The binder covered a patch of strands and adjoining loops on a PilZ domain-containing protein from Leptospira, where exposed hydrophobic side chains lay among charged ones. Every structure and change in binding described here came from a computational prediction, and none was observed experimentally.

Target sequence: MEARVSMDHRKFPRVFPAANEVIEVQLMGLNFLDILSAKDISIGGVAVEVPHLFEGCDLNSPIEMILTLPGRNPLKLKGKVKRKVSASETSIFGVEFGSLDAKAKYLIESYIQSRVQMAS

Starting minibinder, 64 residues: MPDFWSLSKREKLRVARRPMRRELDRRYYYRRRGGRRGAEEAERILKKLEKMMHLVLAMLFDDL

Computed backbone of the complex, before any changes:
Amino acid sequence: MEARVSMDHRKFPRVFPAANEVIEVQLMGLNFLDILSAKDISIGGVAVEVPHLFEGCDLNSPIEMILTLPGRNPLKLKGKVKRKVSASETSIFGVEFGSLDAKAKYLIESYIQSRVQMAS
Amino acid sequence: MPDFWSLSKREKLRVARRPMRRELDRRYYYRRRGGRRGAEEAERILKKLEKMMHLVLAMLFDDL
Repeated sequence: MEARVSMDHRKFPRVFPAANEVIEVQLMGLNFLDILSAKDISIGGVAVEVPHLFEGCDLNSPIEMILTLPGRNPLKLKGKVKRKVSASETSIFGVEFGSLDAKAKYLIESYIQSRVQMAS
Repeated sequence: MPDFWSLSKREKLRVARRPMRRELDRRYYYRRRGGRRGAEEAERILKKLEKMMHLVLAMLFDDL
């Protein structure tokens, strides 16, 4: 039995930034505005570290972000908060990207491929 | 509840007031505490506020 990937997860897996790099995520929504970092990124979204309990944004809340991948131009993206996981000191918010234009998709895919190549 | 994506420029400015006010209050707190660490934290918050202002402008004018 061979599982068909739902489009390229093996080619574009979830990746982490290098220890000396930061994926900056500037988020804005109805009741929040913050400058944060991503723990990881995939073609479908980012996991964002929040240094305290996140307030003002519920699951499925629409947001806009400025995503800055290391060494790349910033991207203005739409998304939604799809997961919230609380830890003792921080929270992790899973943000799903909205529709990506070709430029944004290419830039994110290029970054992911560079991380995959570094890991091999 | 209105969709953030459909807000006018004026409405987005209004939404930004509360988060920015919260950071201004935090900066004031650390300035009153004083000391090297208080001054360093107040400066860090000031730089964060500058980034927050740039973010609001980028959302309003579609410039990056």

The binder had an N-terminal loop, two helices and a short tail. The loop lay against target Met28, Leu30 and the strand around Glu64, while the helices covered target Phe32 to Ile35. Each candidate carried mutations in the parent, the best binder up to that point.

The first candidate combined Val15Ile, Ala39Glu and Lys47Glu, and was expected to leave affinity about the same. In the first helix, Ile15 kept valine's contact with target Leu30 but lost Met28. Positions 39 and 47, in the second helix, made no lasting contact before or after. The starting design remained the parent.

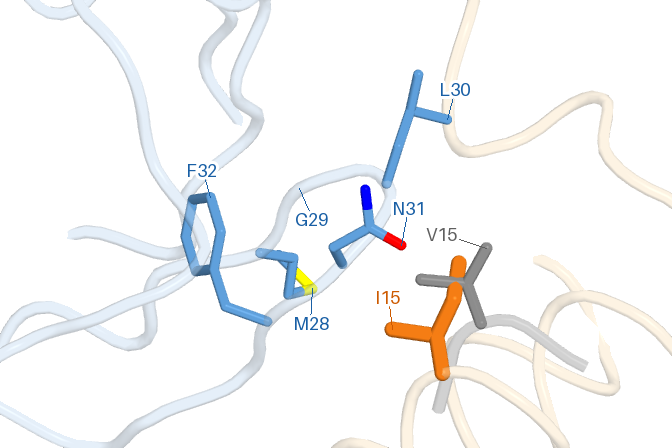
Val15Ile near target Met28 and Leu30, with the old side chain gray, the new one orange and target residues blue. Here and below, any dashes link polar atoms that lie close in one sampled model; a bond that most other predictions lack is treated as absent in the text.

Asp3Thr and Trp5Phe together were expected to enhance affinity greatly. In the N-terminal loop, Asp3 had rested on target Pro62, and Trp5 had spanned target residues 62 to 64 and 78 to 80. The binder now shifted, settling Phe5 against target Met28, Glu64 and Lys76. Thr3 and the backbone of binder Phe4 and Phe5 hydrogen-bonded to that glutamate, which lost its salt bridge to binder Lys12. Removing a negative charge near the glutamate and fitting a smaller ring may both have helped. This candidate became the parent.

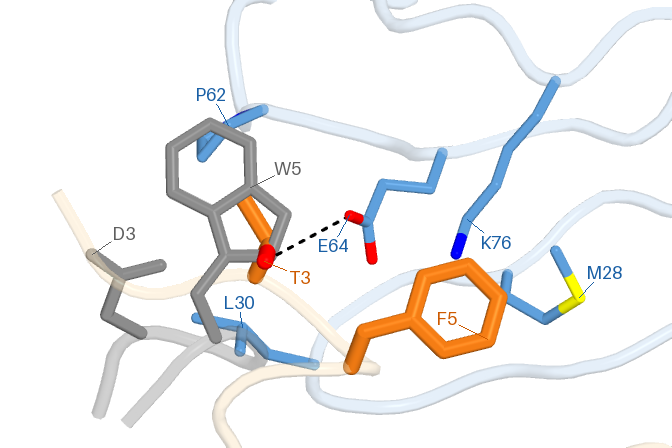
Trp5Phe and Asp3Thr near target Met28, Pro62, Glu64 and Lys76, with the old binder laid onto the new pose.

A large reduction in affinity was expected from Met1Gln with Lys48Ala. Met1 had touched target Pro62, while Lys48, in the second helix, had paired with target Asp34 and leaned on Ile35. Losing that salt bridge was a plausible cause, but the candidate could not be placed reliably, and the two effects could not be separated.

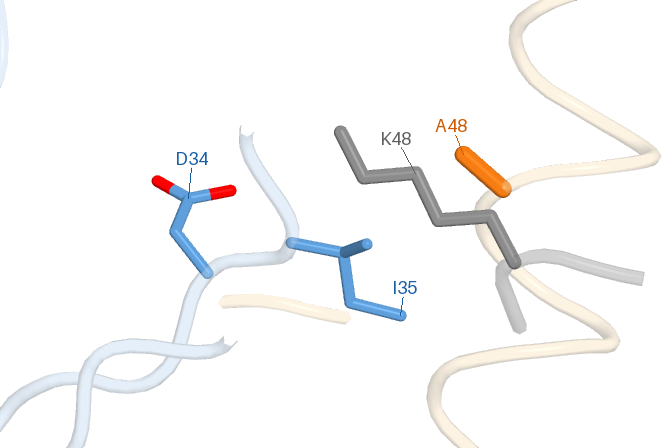
Lys48Ala beside target Asp34 and Ile35.

Pro19Ala, Lys47Glu and Leu60Lys were jointly expected to enhance affinity. Ala19 touched target Leu33 as the proline had, and positions 47 and 60 stayed off the interface. The new contacts lay further along the first helix: Arg22 hydrogen-bonded to the backbone of target Leu33, and Arg26 to that of target Pro51 while resting against His52. Replacing proline may have let the helix present these arginines better, though that mutation was never tested alone. All three were carried forward.

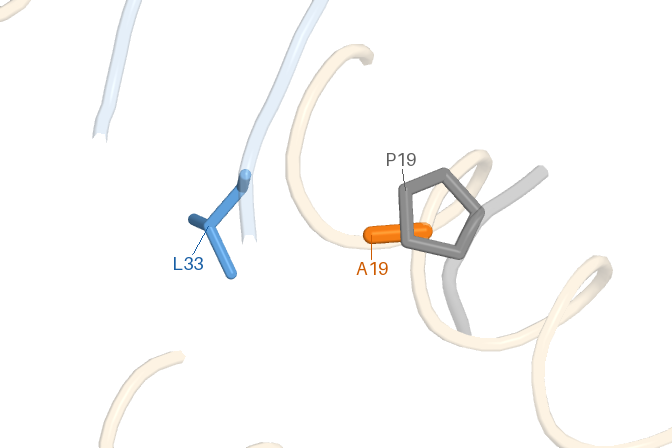
Pro19Ala beside target Leu33.

Lys51Trp was expected to reduce affinity. The lysine, in the second helix, had formed a salt bridge with target Glu24 and touched Ile35. Tryptophan spread across target Gln26, Leu33, Asp34 and Ile35, while binder Phe4 and Met52 lost contact with that leucine. The broader coverage apparently did not repay the lost charge pair and disturbed packing.

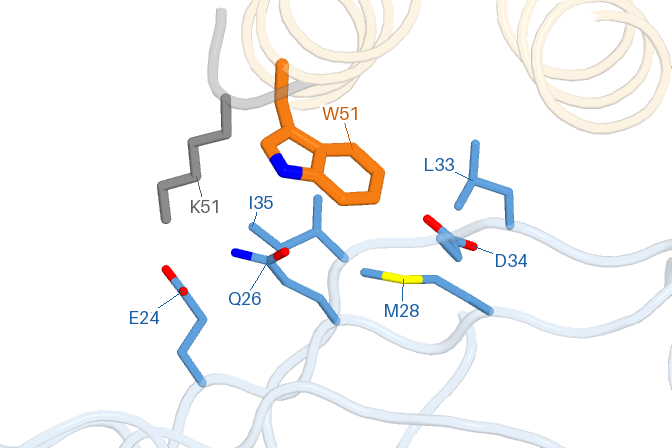
Lys51Trp among target Glu24, Gln26, Leu33, Asp34 and Ile35.

For Thr3Asp with Phe5Trp, the expectation was a sharp reduction in affinity. These restored the original loop residues, giving up the threonine that bonded to target Glu64 and the ring seated among target Met28, Glu64, Ile66 and Lys76. No dependable binding mode emerged, consistent with the earlier preference for threonine and phenylalanine as a pair.

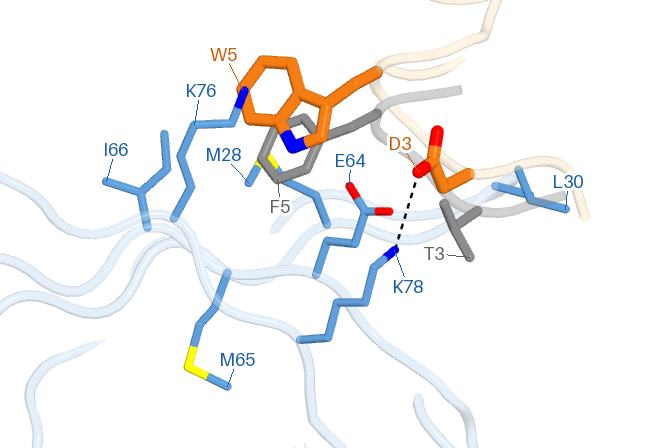
Phe5Trp and Thr3Asp near target Met28, Glu64, Ile66 and Lys76.

The candidate carrying Phe5Asp and Met52Glu was expected to reduce affinity severely. Its position on the target was uncertain. In the parent's arrangement, one carboxylate would have replaced the ring beside target Glu64, and another the methionine lying on target Leu33 and Ile35. Charge repulsion and the cost of burying acids were both likely penalties.

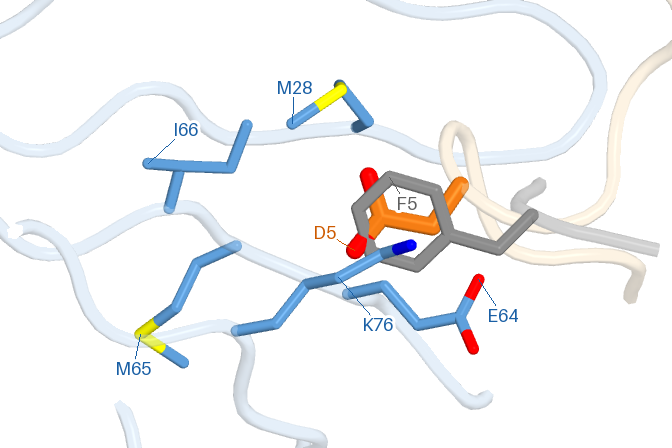
Phe5Asp near target Met28, Glu64, Ile66 and Lys76, with the candidate laid onto the parent's pose.

Arg22Tyr alone was expected to reduce affinity greatly. The arginine had bonded to the backbone of target Leu33, paired with Asp34 and lain against His52. Tyrosine lacked the charge and flexibility for that combination, which may explain why no convincing complex was predicted.

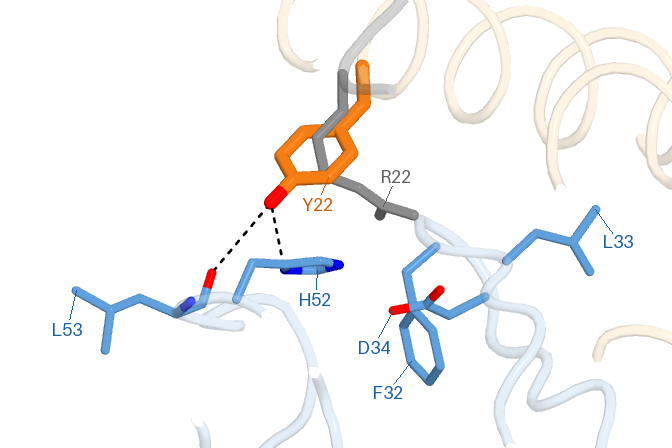
Arg22Tyr near target Leu33, Asp34 and His52.

At the same position, Arg22Leu was expected to reduce affinity, though less severely. Leucine made no persistent target contact, and binder Arg26 lost its hydrogen bond to target Pro51. Binder Arg18 gained one to the backbone of target Asn31, apparently too little to compensate. Neither an aromatic nor an aliphatic replacement had matched arginine.

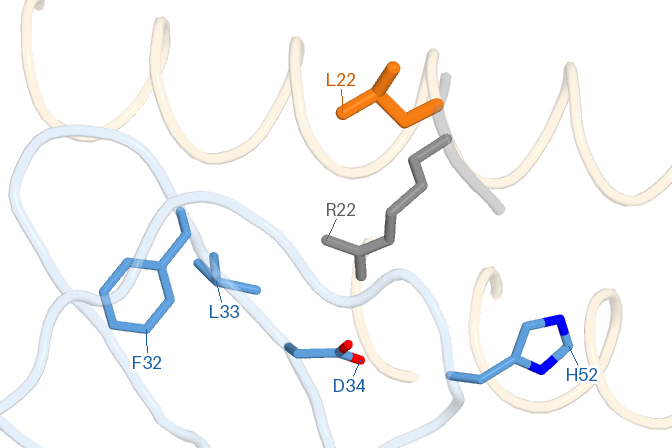
Arg22Leu near target Phe32, Leu33, Asp34 and His52.

Pairing Phe5Lys with Lys48Arg was expected to reduce affinity steeply. Lys5 kept the backbone hydrogen bond to target Glu64 but none of the ring's packing, and binder Thr3 let go of that glutamate. Arg48 bonded to the backbone of target Ile35 instead of pairing with Asp34, so conserving the charge had not conserved the salt bridge. Either mutation could have been responsible.

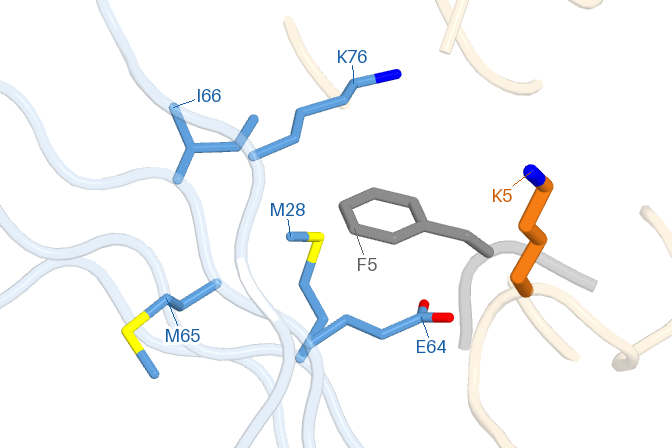
Phe5Lys among target Met28, Glu64, Ile66 and Lys76.

With Ala19Met and Arg26Gln, affinity was expected to be much reduced. Met19 reached target Phe32 as well as Leu33, but the shorter, neutral Gln26 no longer held target Pro51 or His52. Binder Arg22 also lost its contacts, suggesting that the two arginines worked as a unit that extra hydrophobic contact could not replace.

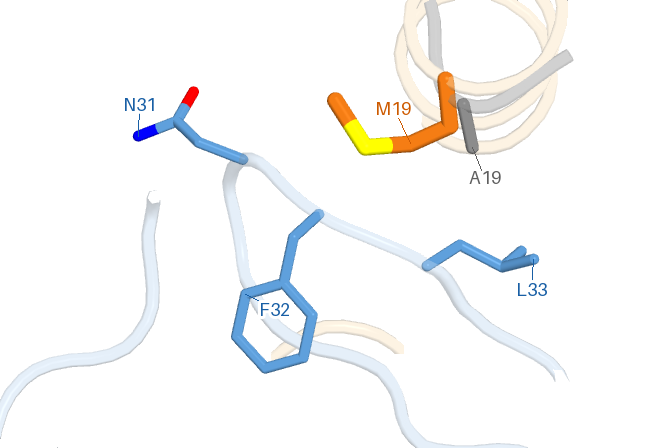
Ala19Met beside target Asn31, Phe32 and Leu33.

No appreciable change in affinity was expected from Phe4Tyr with Ala16Gly. Tyr4 preserved the loop's contacts with target Met28, Gly29, Leu33 and Glu64, so the hydroxyl seemed to be tolerated. Ala16, in the first helix, had only grazed target Leu33, and glycine made no stable contact. Elsewhere, binder Phe61 gained contacts while Phe5 and Arg26 lost some. The parent was retained.

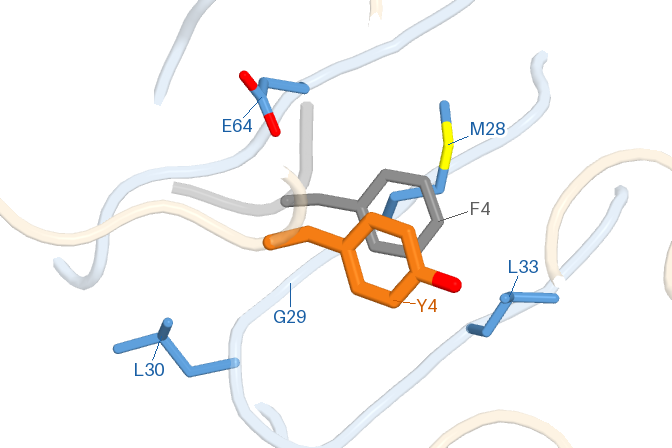
Phe4Tyr near target Met28, Gly29, Leu33 and Glu64.

Met59Ile was expected to enhance affinity. Near the end of the second helix, methionine had just brushed target Leu33, and isoleucine had no regular partner on the target. Binder Met52 also lost its contact with that leucine, so the contacts did not explain the gain. This candidate became the parent.

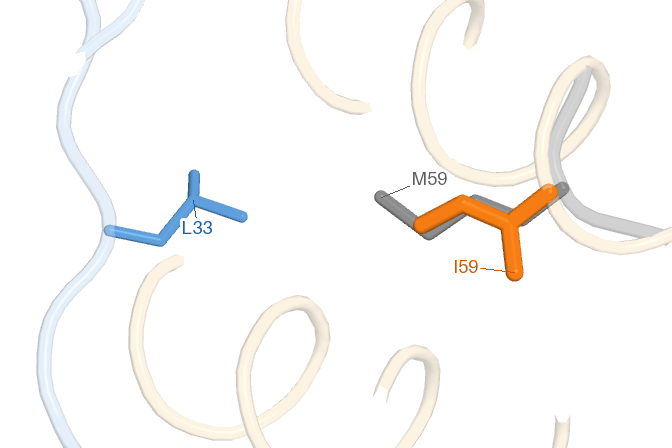
Met59Ile shown with target Leu33.

Together, Phe5Met, Arg14Glu and Lys51Phe were expected to reduce affinity greatly. Met5 held on to target Glu64 but not Met28, Ile66 or Lys76. Phe51 still touched target Ile35 but could not pair with Glu24, and position 14 lost a marginal contact with target Asn31. The missing ring packing and salt bridge seemed the likeliest causes.

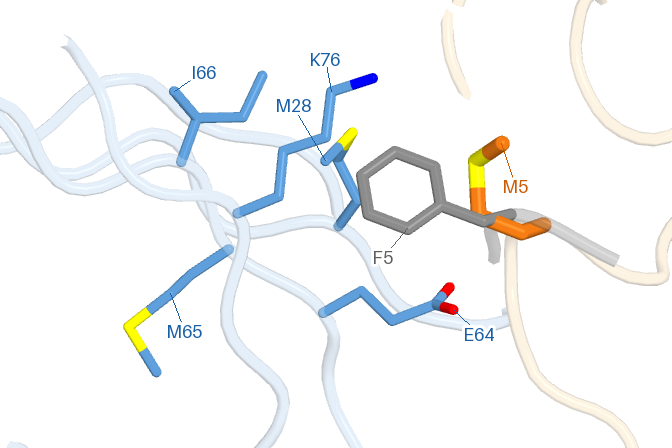
Phe5Met among target Met28, Glu64, Ile66 and Lys76.

Phe5Leu, Glu50Ile and Ile59Met brought a large expected reduction in affinity. Leu5 contacted only target Glu64, suggesting that hydrophobicity alone could not stand in for the ring. Positions 50 and 59 stayed off the interface, although Ile59Met undid an earlier gain. Binder Lys48 also switched from target Asp34 to Glu24, which binder Lys51 released, so the damage may have been shared.

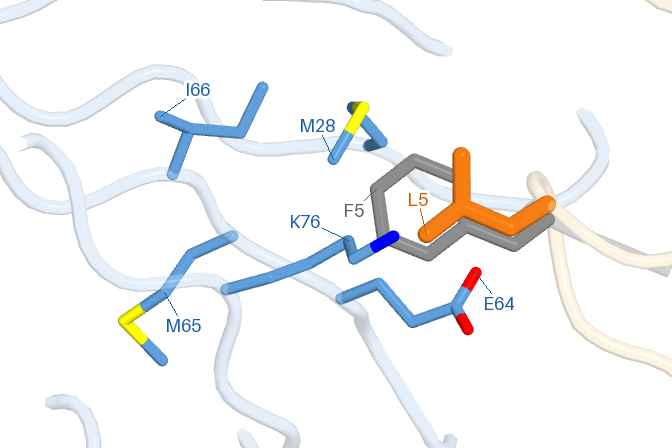
Phe5Leu among target Met28, Glu64, Ile66 and Lys76.

Lys48His was expected to reduce affinity sharply. Histidine hydrogen-bonded to target Asp34 and the backbone of Ile35, but the shorter, mostly neutral side chain formed no salt bridge. Binder Arg22 lost its hold on target Leu33 and His52, and binder Glu23 came close to the like-charged target Asp34. That aspartate probably needed a well-placed positive charge more than hydrogen bonds.

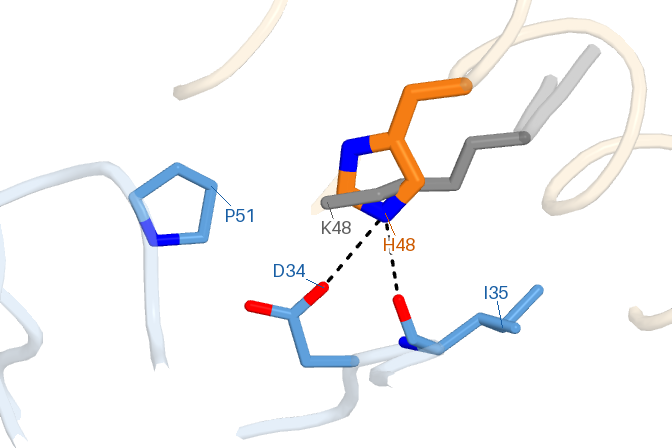
Lys48His near target Asp34, Ile35 and Pro51.

The best design overall was the Met59Ile candidate, which also carried Asp3Thr, Trp5Phe, Pro19Ala, Lys47Glu and Leu60Lys. Together these mutations were expected to enhance affinity greatly over the start, and the interface was predicted with confidence.

Final sequence: MPTFFSLSKREKLRVARRAMRRELDRRYYYRRRGGRRGAEEAERILEKLEKMMHLVLAIKFDDL

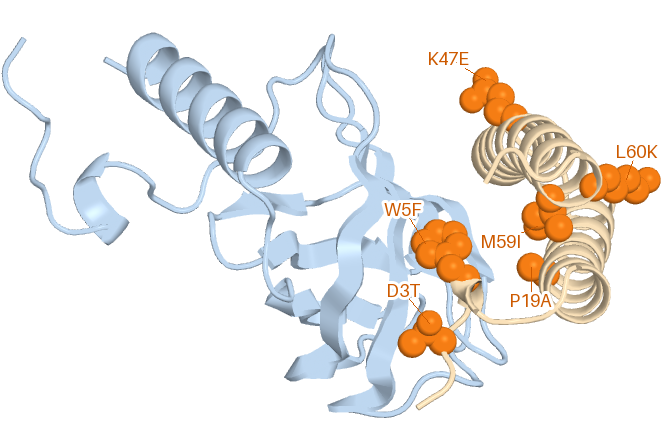
The final complex, with the target pale blue, the binder pale orange and side chains that differ from the start as orange spheres.

The predictions favored a binder loop that hydrogen-bonded to target Glu64 and laid aromatic rings around target Met28. That meant threonine at position 3, phenylalanine or tyrosine at 4, and phenylalanine at 5 reaching target Ile66 and Lys76. Every candidate that replaced Phe5 fared far worse, although each carried other mutations too. On the helices, they favored Arg22 and Lys48 at target Asp34, Arg26 at target Pro51 and His52, and Lys51 at target Glu24, with nonpolar residues at 19, 52 and 55 covering target Leu33 and Ile35. Isoleucine was preferred to methionine at 59 for no evident interfacial reason. The changes to avoid were acids facing target Glu64 or the hydrophobic patch, probably proline at binder position 19, and any trade of the interface salt bridges for hydrophobic bulk.